# Mutating a minibinder against a cupin domain protein

The target is a bacterial cupin domain protein.

Target sequence: MFGRAEKSVKLPTFTGNAFVNDILDFPNSAKAPNLHYVVFEPGVINNWHVHEGGQILIATAGVGFHQMEGEEVQVLRPGDVAICPPGKKHWHGGSRSSRFAHIAANVLLEKNGVQWLDPVLDKVRESAENRTLKPKSERK

Starting binder: GVDEYGFRRARVRFELVDKNNPSKVYTYEFELEYDEGDDLKDILRKLFAFFDTEKYFLISIEVEEI

Predicted complex (target, then binder):
Amino acid sequence: MFGRAEKSVKLPTFTGNAFVNDILDFPNSAKAPNLHYVVFEPGVINNWHVHEGGQILIATAGVGFHQMEGEEVQVLRPGDVAICPPGKKHWHGGSRSSRFAHIAANVLLEKNGVQWLDPVLDKVRESAENRTLKPKSERK
Amino acid sequence: GVDEYGFRRARVRFELVDKNNPSKVYTYEFELEYDEGDDLKDILRKLFAFFDTEKYFLISIEVEEI
Repeated sequence: MFGRAEKSVKLPTFTGNAFVNDILDFPNSAKAPNLHYVVFEPGVINNWHVHEGGQILIATAGVGFHQMEGEEVQVLRPGDVAICPPGKKHWHGGSRSSRFAHIAANVLLEKNGVQWLDPVLDKVRESAENRTLKPKSERK
Repeated sequence: GVDEYGFRRARVRFELVDKNNPSKVYTYEFELEYDEGDDLKDILRKLFAFFDTEKYFLISIEVEEI
């Protein structure tokens, strides 16, 4: 039986429902590389956070966002990759227009620590949504 | 097939070998969703290009739409 993203993420650092399959647990090896498959319900994002090992995301379905501290929001569509170095703050999640799914891996594959930080400000989230939904022509 | 959200599902299996300990082989098997029209195998190859050169060899990848 193959794992699906059915385990609910029950953290206050997510704005709604997300689901995870912790792929690295499948062969029962504590030393296996950590891979995760994650699905966000429409509009769900997480707080700013830091992965001890950094994080690589590749989008597989829908439209989402990734932002590193001090950088502009990146819109993620299937096949797009986001790489956050170890120790760098970032957030990510799905647009309100779709579910969003990605695979995640640590850059340093055996470093699994996560430090959760502040929520993403509403104006930051709204700016991200505008990058995907509002055509430039509407501003004229 | 395609679900109610326009997504397809696939079963993915791949194997990695630890470059520094070739007796360690990791097998990953899971289902994921992806958008219709995308080449899931190419998407997965992009992921592995980022970490395969650091510590692991990708020795197999199989994708089966379900």

Every structure and binding outcome here comes from computation, not from experiment.

## The helix and its neighboring strands

Is K46->R with L47->V a predicted upgrade over the starting binder, the first baseline? No, it's a large downgrade. In the binder's helix, K46 hydrogen-bonds to the backbone of target G79, and L47 rests against target I58 and I103. The mutant cannot be placed reliably, so its contacts are unknown, though valine may be too short for that hydrophobic patch.

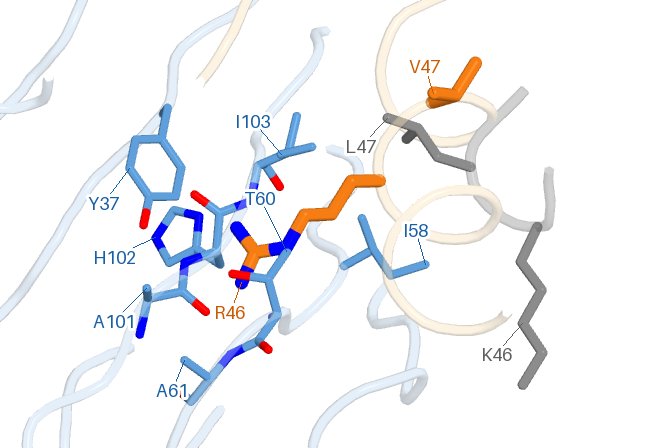
K46->R and L47->V overlaid on the baseline pose near target I58, T60 and I103, with old side chains gray, new ones orange and target residues blue. Only one of the repeated predictions is pictured each time, with dashes for its possible hydrogen bonds; the text follows the consensus of the predictions, so the two can differ.

What is the verdict on Y26->F, L47->M and K55->F: tighter, looser or the same? Predicted binding is about the same, so the baseline stays. Binder F26 finds target F26 and A32, and M47 keeps leucine's partners, but position 55 gives up a salt bridge to target E110. The gains and losses may cancel.

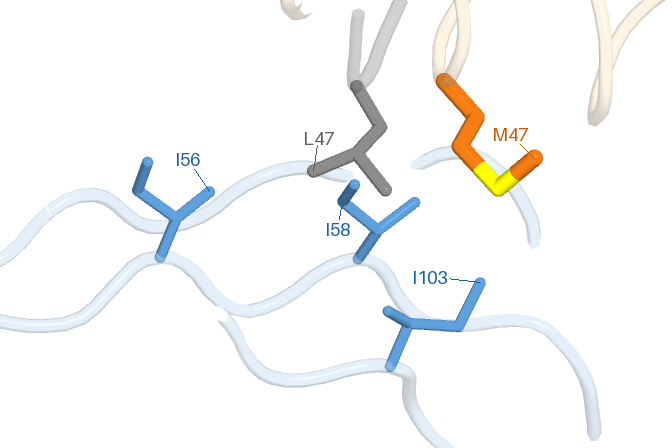
L47->M beside target I56, I58 and I103.

Where does D38->V with F51->L belong: stronger binder, weaker binder or no change? It is a predicted stronger binder and becomes the baseline. Loop residue 38 still touches target P78, now with a nonpolar side chain that plausibly suits proline's ring better. Helix residue 51 moves from target L35 and L109 to P33. Either mutation could be responsible.

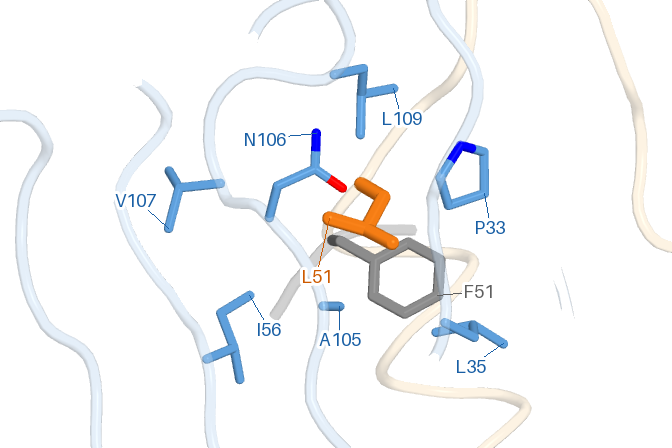
F51->L among target P33, L35 and L109.

How would binding shift with R9->H, L32->R and E33->W? It is predicted to weaken greatly. On the binder's second strand, L32 contacts target Y37 and I103, and E33 forms a salt bridge with target R99. No dependable arrangement emerges for the mutant. Placing a charge in a hydrophobic site and removing the bridge probably outweigh any relief of repulsion between binder R9 and target R4.

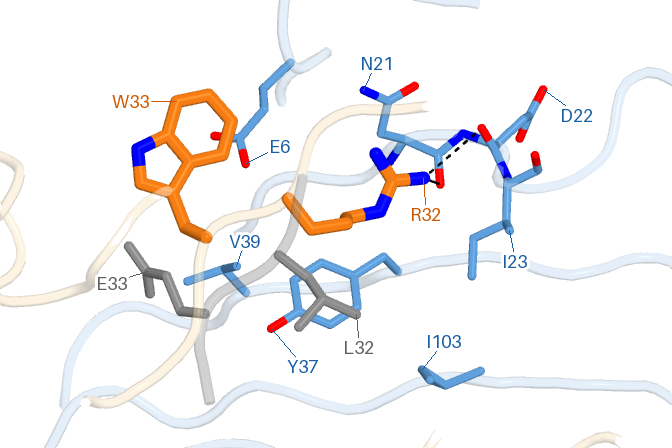
E33->W and L32->R near target I23, Y37, V39 and I103.

Does F14->Y with L47->M impair binding? Yes, predicted binding is impaired. Binder Y14 adds a hydrogen bond to the backbone of target I23, while residue 47 leaves target I56 and I58 for I23, L35 and I103. The binder shifts, and its E31 loses a salt bridge to target R4, so the new contacts may not repay the rearrangement.

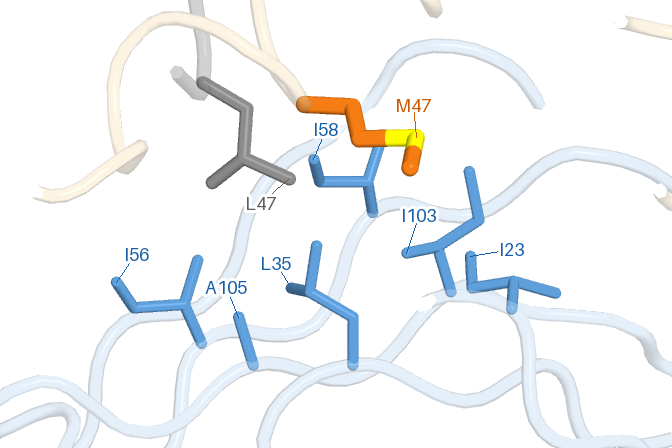
L47->M among target I23, L35, I56, I58 and I103.

## The strands and the N-terminal loop

Are Y5->W, F30->L and E33->K an upgrade over the baseline? No, they are a computed downgrade. Binder W5 adds contact with target P42, and L30 stays on target I23. K33 retains its backbone hydrogen bonds but brings a positive charge close to target R99. Turning attraction into repulsion is the likeliest cost, and binder E31 also loses its bonds to target G3 and R4.

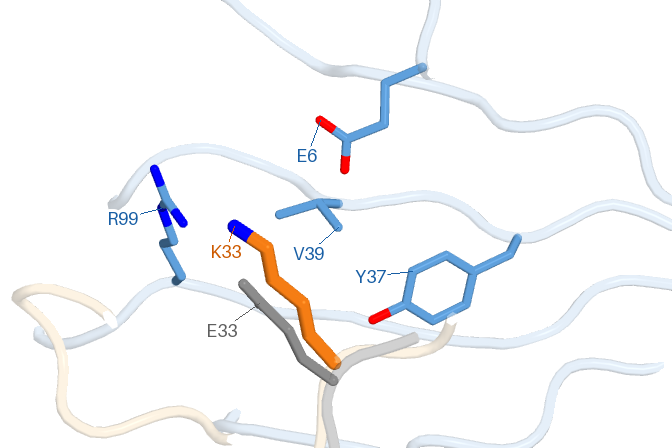
E33->K near target Y37 and R99.

Is binding tighter, looser or the same with F7->M, Y28->H and E31->Q? It is predicted to be looser. Binder M7 keeps target A61 and R99 but no longer reaches G62, while H28 remains against target L24. Neutral Q31 loses the salt bridge to target R4, along with contacts to target F2 and G3. Both thinner packing and the missing charge may contribute.

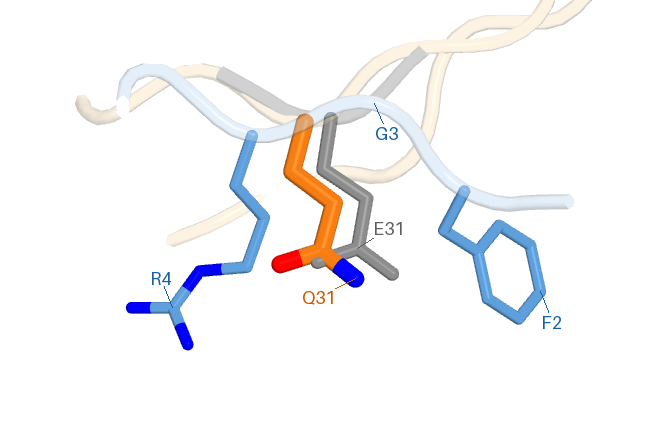
E31->Q beside target F2, G3 and R4.

Do V2->L, D35->S and F50->I make a stronger binder, a weaker one or no change? They make a predicted stronger binder, and all are carried forward. S35 keeps the backbone pairing with target T60 and trades contact with target P78 for a hydrogen bond to the backbone of target G62. I50 extends the helix's hydrophobic contact from target I56 to V81 and I83. L2 makes no lasting contact, which suggests the other mutations matter more.

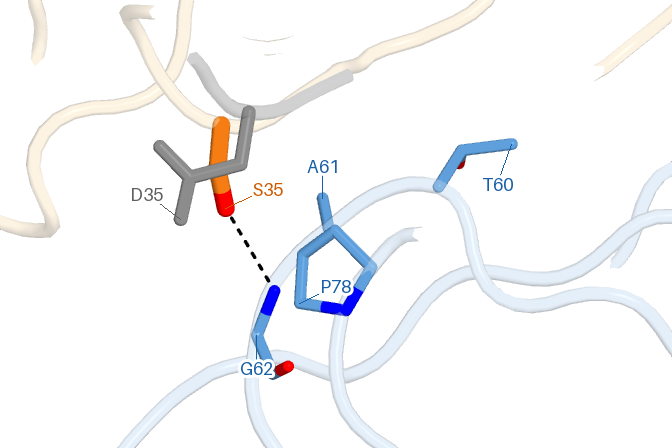
D35->S beside target T60, G62 and P78.

What would F7->Y, E33->P, K46->D and L47->F do to binding? It is expected to weaken. Binder Y7 gains a hydrogen bond to the backbone of target R99, and F47 spreads widely over the hydrophobic patch. However, P33 cannot form the salt bridge to target R99, and D46 loses lysine's contacts with target I58, G79 and V81. The extra packing apparently fails to compensate.

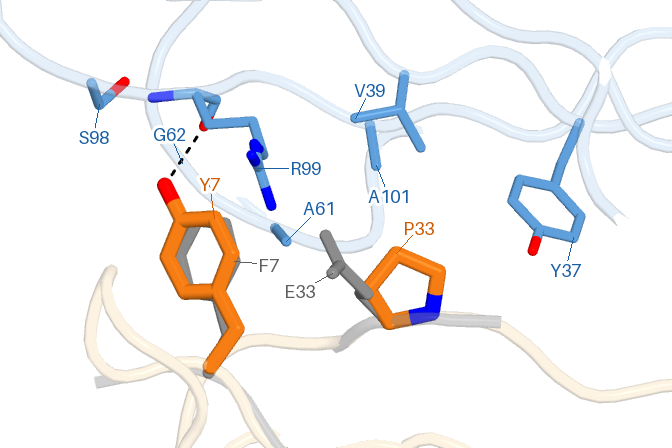
E33->P and F7->Y near target Y37, A61, G62 and R99.

Does Y5->F with Y28->Q impair binding? Yes, modelled binding suffers. Binder F5 keeps tyrosine's contacts with target S98 and R99. Y28 lies against target I23 and D25 and hydrogen-bonds to the backbone of target P33, whereas Q28 only grazes the surface. That makes position 28 the likelier cause.

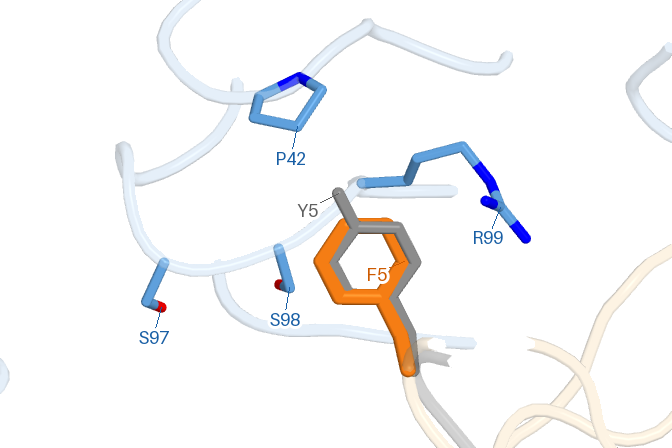
Y5->F beside target P42, S98 and R99.

Is S35->L with I43->M an upgrade? No, it's a predicted downgrade. Leucine has no hydroxyl, and position 35 loses its hydrogen bond to target G62, touching target P78 instead. In the helix, M43 keeps target I58 and G79 but loses T60. Larger side chains may fit this corner poorly.

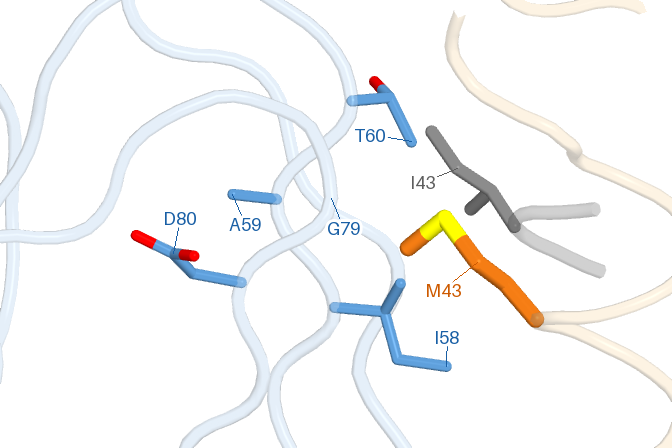
I43->M near target I58, T60 and G79.

What is the verdict on L32->I, Y34->H, S35->D and V38->N? Computed binding is looser. Binder I32 keeps target Y37 but loses I103, and H34 only brushes target T60, where tyrosine sits snugly. D35 retains the hydrogen bond to target G62, and N38 puts a polar group against target P78. Poorer hydrophobic packing is a plausible explanation.

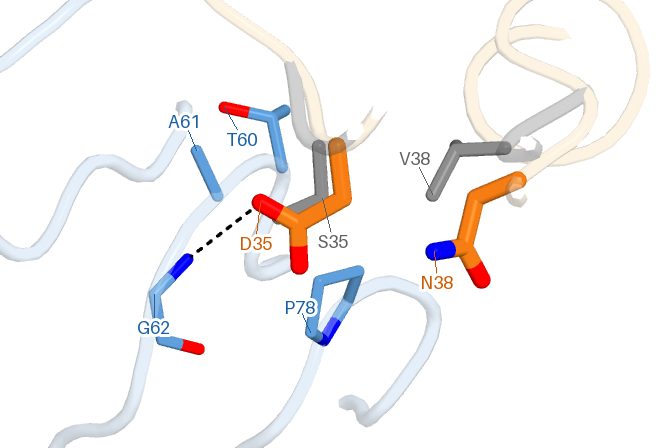
S35->D and V38->N near target T60, G62 and P78.

## The hydrophobic patch and the charged rim

Which bin fits F14->Y, T27->D, L47->M and K55->G: stronger, weaker or no change? The mutant is predicted to be a much stronger binder and becomes the baseline. Y14 leaves target L35 to hydrogen-bond with the backbone of target I23. M47 exchanges target I58 for I23 and L35 while keeping I103. The binder shifts, its R9 gaining a salt bridge to target E6 and its L16 reaching target L24.

F14->Y and L47->M lower predicted binding as a pair on the earlier baseline, so context matters. D27 and G55 make no stable target contact, and the contacts do not reveal whether they or the intervening mutations make the difference.

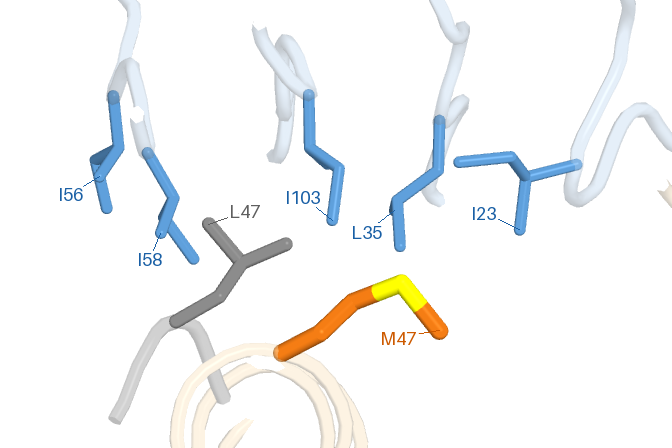
L47->M surrounded by target I23, L35, I58 and I103.

How would binding shift with D3->Q, E31->D, E33->D and K46->L? It is expected to weaken sharply. Binder Q3 loses the salt bridge to target R99. D33 stays negative yet loses glutamate's bridges to target R4 and R99, suggesting that reach matters as well as charge. L46 touches target I58 but drops the hydrogen bond to target G79.

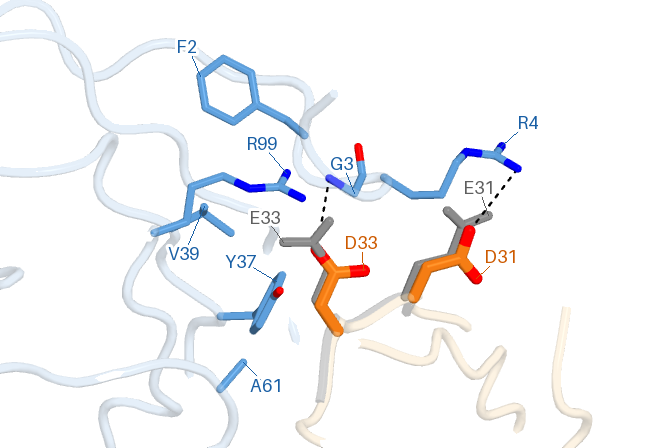
E33->D and E31->D near target R4, Y37 and R99.

Do K41->F, F57->P and E65->D impair binding? No, predicted binding is left about intact, and the baseline is kept. Position 41 in the binder's helix and positions 57 and 65 in its third strand have no persistent target contact before or after, which probably explains the indifference.

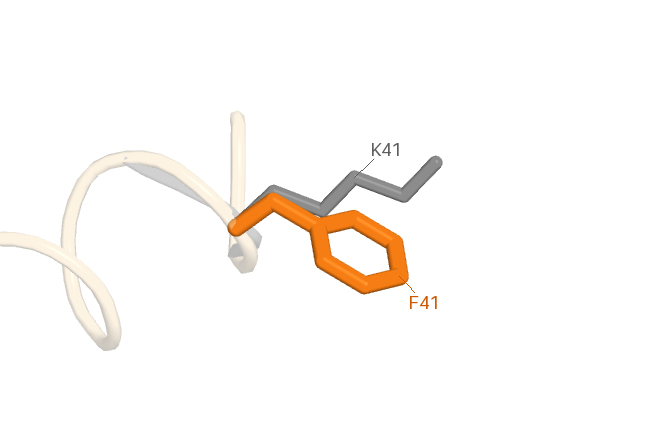
K41->F, with no target residue close enough to draw.

Is E31->R with S35->M an upgrade? No, it's a large predicted downgrade. Binder R31 gains contact with target F2 and G3, while M35 swaps the hydrogen bond to target G62 for packing against target A61 and P78. That lost bond and a positive charge in the vicinity of target R4 may hurt, but the contacts do not fully explain so steep a drop.

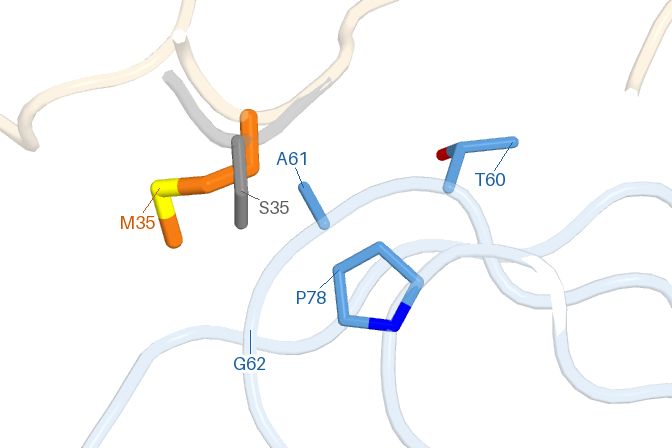
S35->M beside target T60, A61, G62 and P78.

Does D3->N with E15->R give tighter, looser or the same binding? Predicted binding is far looser. Asparagine is about the size of aspartate but uncharged, and the binder loop loses its salt bridge to target R99. Position 15 has no regular target contact in either form, so the bridge is the likelier cause, though the added positive charge could also act at a distance.

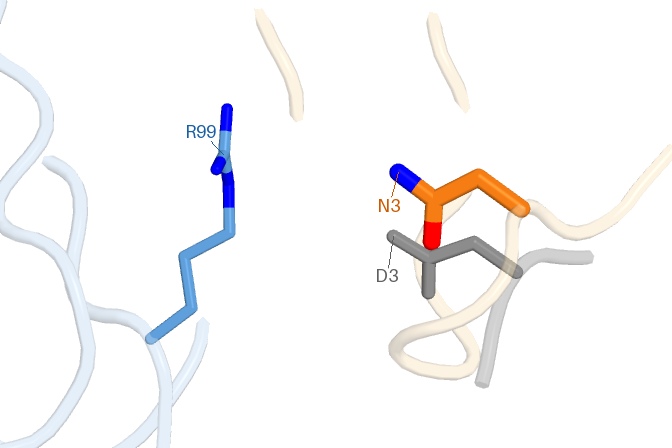
D3->N beside target R99.

## The whole interface

The best design overall carries V2->L, F14->Y, T27->D, D35->S, D38->V, L47->M, F50->I, F51->L and K55->G, and is predicted to bind far better than the starting binder.

Final sequence: GLDEYGFRRARVRYELVDKNNPSKVYDYEFELEYSEGVDLKDILRKMFAILDTEGYFLISIEVEEI

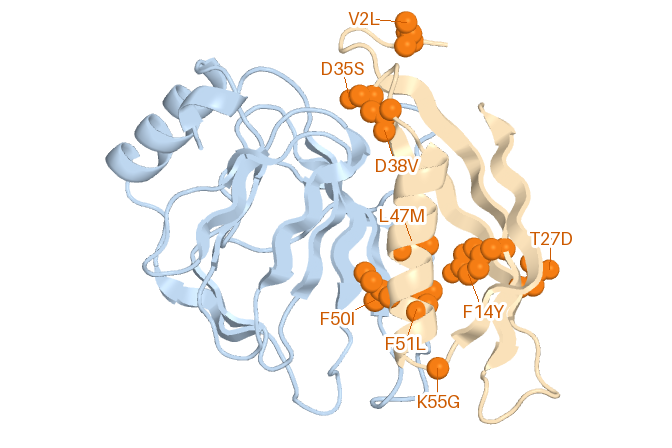
The final complex, with the target pale blue, the binder pale orange and the mutated side chains as orange spheres.

The predictions favor acidic side chains facing target R99: aspartate at binder position 3 and glutamate at 33, which also reaches target R4. They favor a small serine at 35, bonded to the backbone of target T60 and G62, and lysine at 46, bonded to that of target G79.

For packing, they favor aromatic residues at binder positions 7, 28 and 34, leucine at 32 against target Y37, and valine at 38 against target P78. Aliphatic side chains suit helix positions 43, 47, 50 and 51, with the latter three covering target I23, L35, I56 and I103. Binder M47 and Y14 are favored only in some sequence contexts.

The predictions argue against mutants that neutralize binder position 3, shorten or reverse the acid at 33, put a charge at 32, place a bulky nonpolar residue at 35, or replace the tyrosines at 28 and 34 with smaller polar side chains.